Scientist: The target is an acyl-CoA thioesterase from Alcaligenaceae: MPVRWGDLDALNHVNNTLYFRYAEEARVCLFAQAGILLPSTRVGVLAHASLDFVKPLLYPSTAVVRLTLVRIGRSSMELDVSIECEEDPGKIYAKGKNIMVGTDSASGKSSPWTAPELAGFARCFL

The starting nanobody, numbered sequentially along its chain, is: QVQLQESGGGLVQPGGSLRLSCAASGRTFSTYLMGWFRQAPGKGREFVASIFWSIGSTDYTDSVKGRFTISRDNAKNTMYLQMNNLKPEDTATYYCARRTLYVRAGRVGYDVHWGQGTQVTVSS

Backbone model:
């Protein structure tokens, strides 16, 4: 994800809140790879997001977001999140956790992952 | 990082059985999706079986259904592949694996870690 000039704070660093938007974009890409395309009757609602900020992203640069499947429950998914910089390989810029709940968009209630959805997630992480 | 080590391969006659083990270090299996893959000489790696550790959901390629069983032991941090009624076409190097999804410049990519594999040979 290209870092934009408007992402910078007064210290010429990427505003820490934007790291969560980079993680959000990666989760959207995950769902698309799993075959869950928006608009959909199924949504992943973010129930928890945390990040430790290790190193400031600067402009210009390209953020790389890595997602590792830590746990999948009946209607939940826990992901380890790592944010890196393409121009500085092997260095961690932020790390943390996202927890999502599979939610029926019509009812707004959580609902179990379906067999096709589990197959889609397996394609992403196997 | 998780380190994966396969074991339990060997030479067996048709109709025989083997149990493969995949031991992980660095993190537990209790929360991961894990899979078994195999590669016959001159062929690409193919999917064999997978398990979602947390919910026990399993999947198998058609050619092994009813003969192979994937299982887990969270206390030992180990995944197993029980292979029964082995056939010559099951001859391959068997790998356990997982991967991490990444997003770079609007493209999706994958990092895969494979062990050295364990050889299974089925012949009379």
């Amino acid at each position: 994800m290209p870092v934009r000039w408007g992402d910078l704070d007064a210290l010429n660093h990427v505003n820490n809140t934007l790291y969560f938007r980079y993680a959000e974009e990666a989760r959207v890409c995950l769902f698309a790879q799993a075959g869950i395309l928006l608009p959909s009757t199924r949504v992943g609602v973010l129930a928890h997001a945390s990040l430790d900020f290790v190193k400031p992203l600067l402009y210009p640069s390209t953020a790389v977001v890595r997602l590792t499947l830590v746990r999948i429950g009946r209607s939940s998914m826990e992901l380890d999140v790592s944010i890196e910089c393409e121009e500085d390989p092997g260095k961690i810029y932020a790390k943390g956790k996202n927890i999502m709940v599979g939610t029926d968009s019509a009812s707004g209630k959580s609902s179990p992952w379906t067999a096709p959805e589990l197959a889609g997630f397996a394609r992403c992480f196997l | 990082q998780v380190q994966l080590q396969e074991s339990g391969g060997g030479l067996v006659q048709p109709g025989g059985s083997l149990r493969l083990s995949c031991a992980a270090s660095g993190r537990t299996f209790s929360t991961y999706l894990m899979g078994w893959f195999r590669q016959a000489p001159g062929k690409g790696r193919e999917f064999v079986a997978s398990i979602f550790w947390s919910i026990g959901s399993t999947d198998y390629t058609d050619s092994v259904k009813g003969r192979f069983t994937i299982s887990r032991d969270n206390a030992k941090n180990t995944m197993y592949l029980q292979m029964n009624n082995l056939k010559p076409e099951d001859t391959a190097t068997y790998y356990c694996a997982r991967r991490t999804l990444y997003v770079r410049a609007g493209r999706v990519g994958y990092d895969v870690h494979w062990g050295q594999g364990t050889q299974v040979t089925v012949s009379s």

Colleague: Every structure and every verdict on binding here comes from prediction, not measurement.

Scientist: What does the binder edit Y32G do?

Colleague: Y32, in CDR1, rests on target L69 and V70, with a backbone hydrogen bond to V70. The mutant is predicted to bind better and becomes the parent sequence. G32 pairs with both residues' backbones, while binder F47 and S50 gain contact with target L126. Removing the ring may let the loop settle closer.

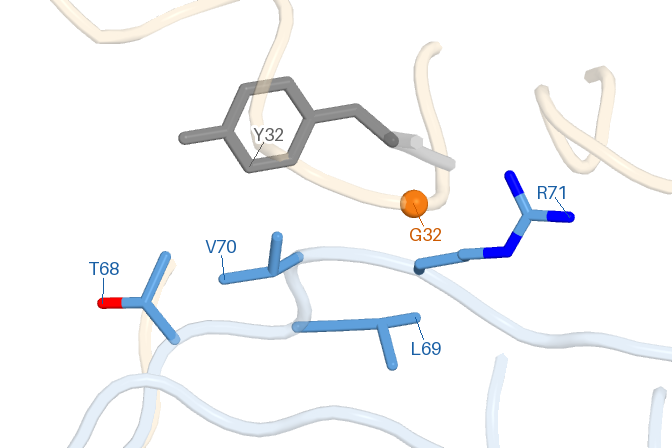
Y32G beside target L69 and V70, with the old side chain gray, the new orange and target residues blue. Only one of the repeated predictions is pictured each time, with dashes for its possible hydrogen bonds; the text goes by what most predictions agree on, which may be fewer bonds.

Scientist: And V103P with Y110F, in CDR3?

Colleague: V103 touches target M1, A26 and C29 and pairs with V65's backbone; Y110 contacts target C124 and hydrogen-bonds to Q33. Predicted binding is far worse, so both edits are dropped. No reliable pose emerges. Proline cannot donate a backbone hydrogen bond, a plausible cause, though neither edit is isolated.

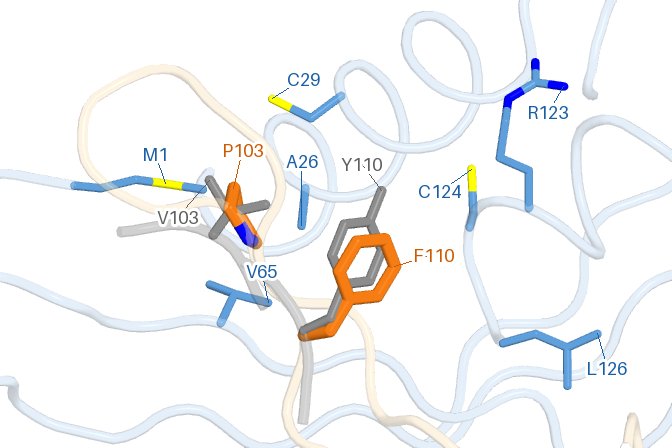
V103P and Y110F with target A26, C29, V65 and C124.

Scientist: What about S30R and T31P?

Colleague: Both old residues only graze target L69 and V70. This pair outperforms in silico and is kept. R30 lies against target V70 and forms a salt bridge with E78, while P31 stays peripheral. The charge pairing may help, as may proline stiffening the loop.

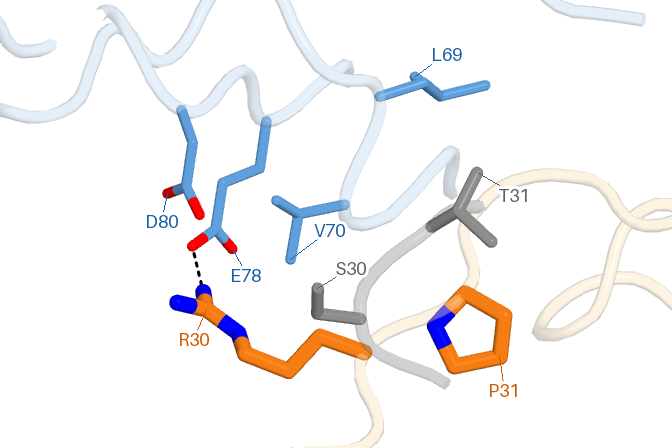
S30R and T31P near target L69, V70 and E78.

Scientist: How does A105N fare?

Colleague: A105 skims target M1 and T62. The edit is predicted to be neutral and is not adopted. Asparagine also reaches target P2 and E86, probably too lightly to matter.

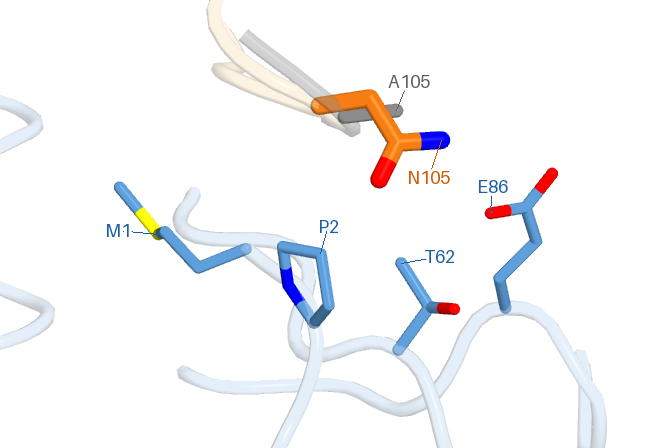
A105N near target M1, P2, T62 and E86.

Scientist: Suppose L33T, S54T, R99T and Y102R come together?

Colleague: L33 sits against target A122, F125 and L126, and R99 hydrogen-bonds along the target backbone from R123 to L126. S54 meets target R71; Y102 meets target V64 and R66. The mutant is a far poorer predicted binder and is discarded. T33 loses target A122, T99 loses the bonds to target R123 and C124, and R102 puts positive charge beside target R66. Any of these could outweigh T54's new bond to target I72.

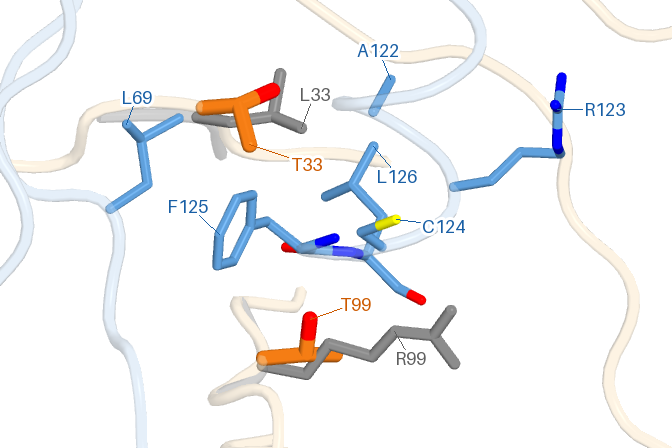
R99T and L33T with target L69 and A122 through L126.

Scientist: What of W53F, S57T, L101F and A105N?

Colleague: W53 has no persistent contact, S57 brushes target L118, and A105 remains marginal. L101 touches target L30 and C124 and pairs with L67's backbone. Predicted binding improves, and all four join the parent sequence. F101 keeps those contacts and adds packing against target C29, Q33, L67 and F125, while the other three make little or no contact. The ring probably fills a largely hydrophobic pocket better, though the credit cannot be separated.

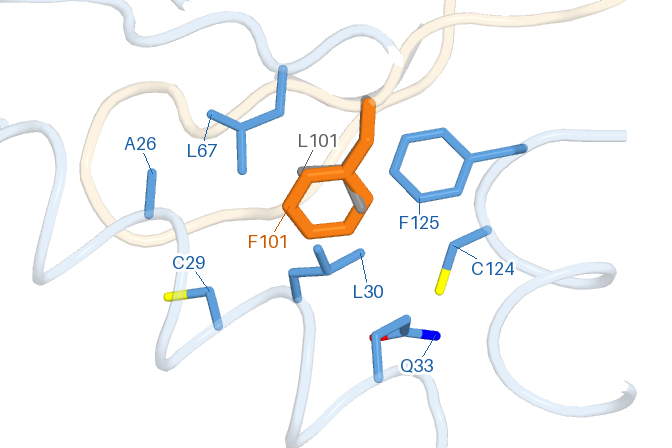
L101F among target C29, L30, Q33, L67, C124 and F125.

Scientist: And P31H, F52H, Y102D and Y110W?

Colleague: P31 grazes target L69 and V70, F52 rests on target I72 and L118, Y102 on target V64 and R66, and Y110 on target C124. The combination underperforms badly in silico and is rejected. Without a trustworthy pose the cause is uncertain, though polar histidine may suit F52's hydrophobic patch poorly.

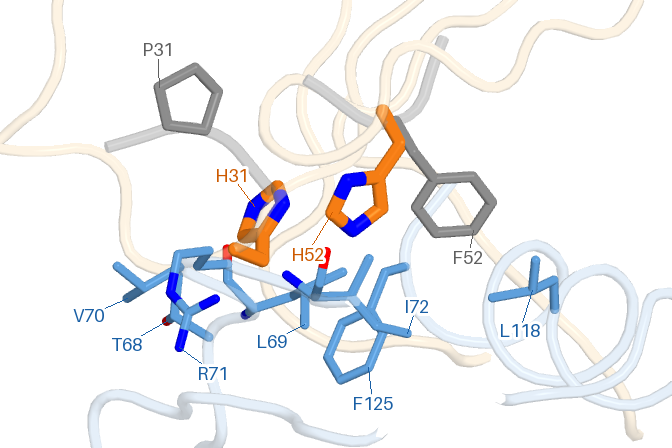
F52H and P31H laid onto the parent's pose, with target L69, V70, I72 and L118.

Scientist: How about S54D, R98S, R104K and N105Y?

Colleague: S54 contacts target R71, and R104 target V64 and E86. R98 skims target T68 and F125, as N105 does target M1, P2, T62 and E86. Predicted binding is about unchanged, so the parent sequence stands. K104 forms a salt bridge with target E86, and Y105 hydrogen-bonds to target T62 and E86, but binder R30 loses its bridge to target E78. Gains and losses may cancel.

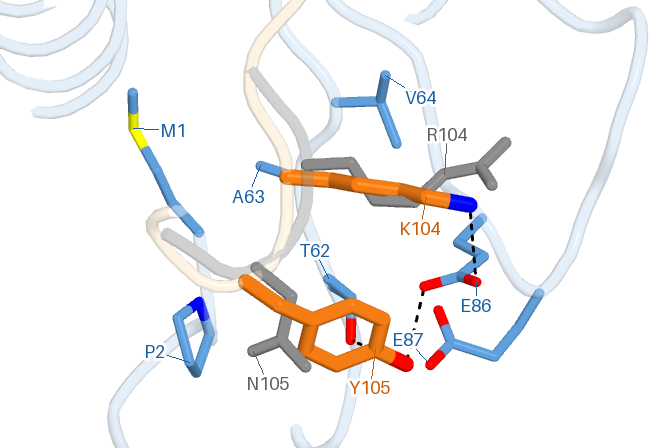
R104K and N105Y near target T62, V64 and E86.

Scientist: What does S54Y do alone?

Colleague: S54, in CDR2, leans on target R71. The mutant performs about the same in silico and is set aside. Tyrosine spreads onto target I72 and G73 too, suggesting that extra contact here adds little.

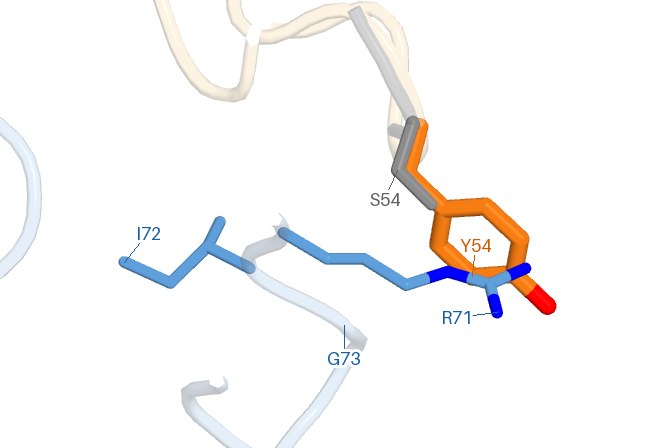
S54Y beside target R71, I72 and G73.

Scientist: And Y102T?

Colleague: Y102 lies across target V64 and R66. This mutant is predicted to bind more tightly and is carried forward. T102 touches only target R66, so the contacts do not explain the gain. Threonine favors extended backbones and might steady this stretch, whose neighboring residues pair with a target strand.

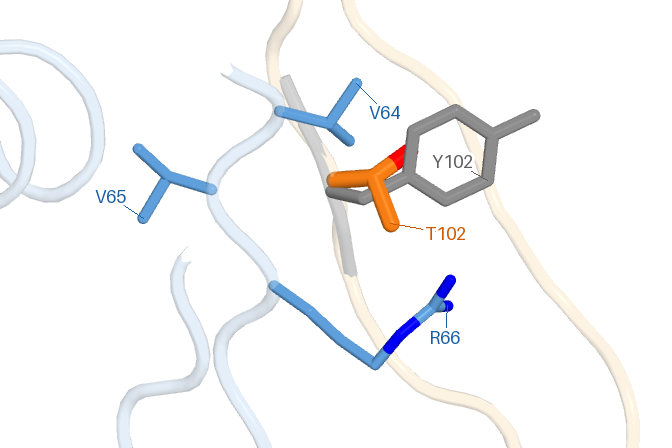
Y102T beside target V64, V65 and R66.

Scientist: What happens with P31G, L33M, Y110F and D111G?

Colleague: P31 brushes target L69 and V70, L33 contacts target A122, F125 and L126, Y110 meets target C124, and D111 forms a salt bridge with target R66. Together the edits are predicted to be deleterious, and none is kept. G111 loses the bridge and M33 loses target F125, while G31 and F110 retain similar contacts. Those losses, or looser loops from two glycines, may be responsible.

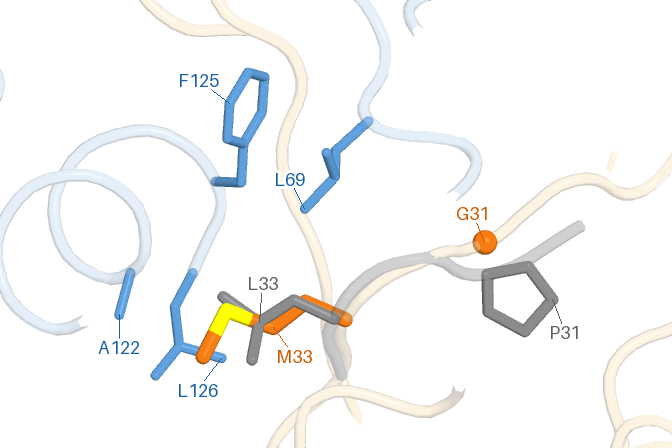
L33M and P31G with target L69, A122, F125 and L126.

Scientist: What about G35S?

Colleague: G35 lies just within reach of target L126. The mutant is predicted to bind more weakly, so glycine stays. Serine adds no real contact, and binder R99 loses its backbone pairing with target F125. Perhaps a side chain here nudges the loops out of place.

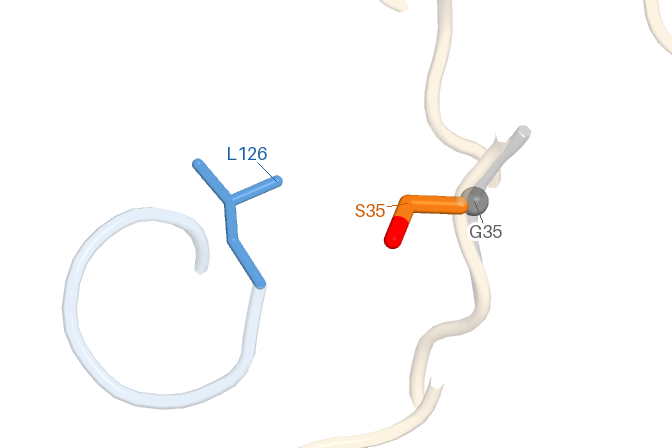
G35S near target L126.

Scientist: And F52Y?

Colleague: F52 nestles against target L69, I72 and L118. The edit is neutral in silico and is left out. Tyrosine preserves that packing and hydrogen-bonds to the backbones of target L118 and A122, perhaps only repaying the cost of stripping water from its hydroxyl.

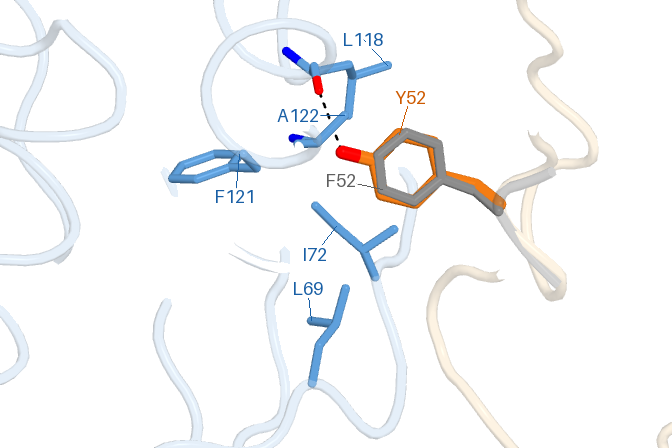
F52Y among target L69, I72, L118 and A122.

Scientist: How do T100M, F101A, T102W and N105Y fare?

Colleague: T100 touches target T68 and hydrogen-bonds to R66, F101 fills its pocket, T102 meets target R66, and N105 is peripheral. The mutant is predicted to bind far more weakly, leaving the parent sequence in place. A101 keeps its backbone bond but packs against only target L30, and M100 loses target R66. W102 still meets target R66, and Y105 touches target P2. Emptying the pocket is a likely contributor.

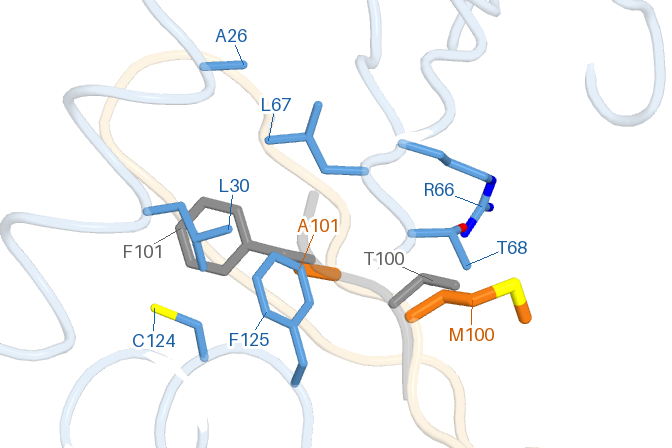
F101A and T100M with target L30, R66, L67, T68 and F125.

Scientist: What does V112P do?

Colleague: V112, in CDR3, makes no lasting contact with the target. The edit is predicted to be beneficial and enters the parent sequence. Proline makes none either, so contacts offer no explanation; it might hold the loop nearer its bound shape.

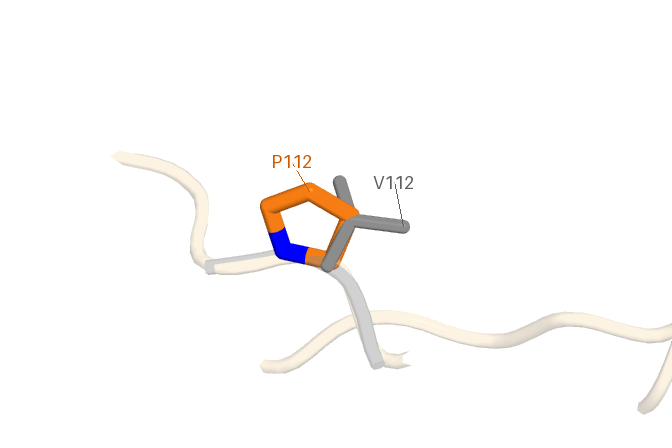
V112P, with no target residue close enough to draw.

Scientist: And G35S on this parent sequence?

Colleague: G35 still only grazes target L126. The mutant again underperforms in silico and is dropped. Serine's contact remains slight, and now binder G32 loses its backbone bond to target V70. Both times, binder S54 trades a hydrogen bond with target R71 for one with I72, consistent with a small shift in seating.

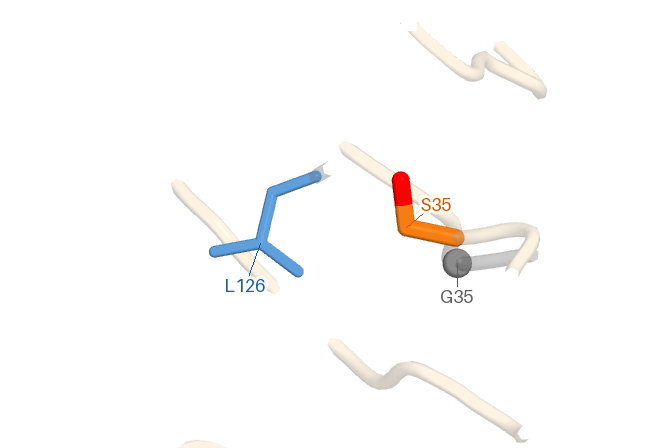
G35S beside target L126.

Scientist: What about G35A, R99G, F101M and Y110W?

Colleague: G35 borders target L126, R99 bonds along target R123 to L126, F101 occupies its pocket, and Y110 touches target C124. This is a much poorer predicted binder and is not kept. A35 and W110 both press on target L126, and W110 adds hydrogen bonds to the target backbone. However, G99 loses arginine's hydrogen bonds, and M101's packing shrinks to target L30 and F125. Those losses probably dominate, though no edit is isolated.

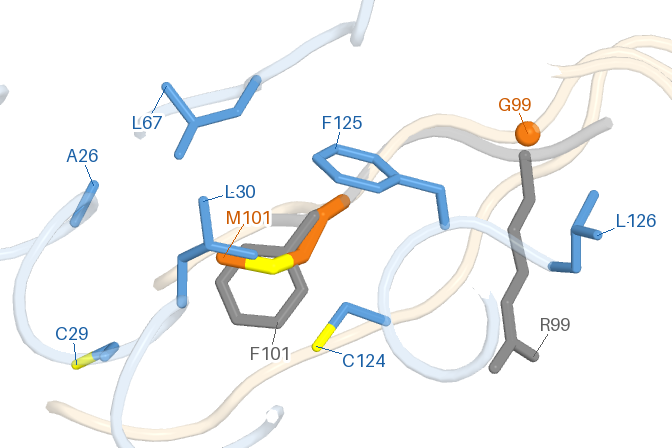
F101M and R99G with target L30, L67, C124, F125 and L126.

Scientist: Which design is best overall?

Colleague: The one carrying S30R, T31P, Y32G, W53F, S57T, L101F, Y102T, A105N and V112P, predicted to bind far better than the start: QVQLQESGGGLVQPGGSLRLSCAASGRTFRPGLMGWFRQAPGKGREFVASIFFSIGTTDYTDSVKGRFTISRDNAKNTMYLQMNNLKPEDTATYYCARRTFTVRNGRVGYDPHWGQGTQVTVSS

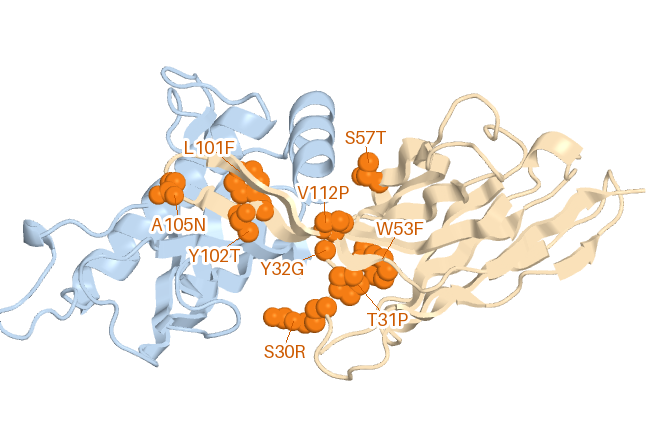
The final complex, target pale blue and binder pale orange, with side chains that differ from the start as orange spheres.

Scientist: So what does this target want from a binder?

Colleague: The predictions favor backbone pairing with the target strand from V65 to V70, through binder G32, F101 and V103, with glycine preferred over tyrosine at 32 and threonine over tyrosine at 102. They favor a large aromatic at binder 101, between target L30, L67 and F125, and another at binder 52, against target I72 and L118. Hydrophobic binder L33, F37 and F47 surround target L126, while binder R99 hydrogen-bonds to the target's C-terminal backbone. Binder R30 and D111 complement the charges of target E78 and R66, and proline at binder 112 appears to help indirectly.

They disfavor serine at binder 35 and, less certainly because the edits come in groups, shrinking binder 99 or 101, replacing L33 or D111, charge at 102 and proline at 103. Extra contacts at binder 52, 54 or 105 bring no predicted gain by themselves.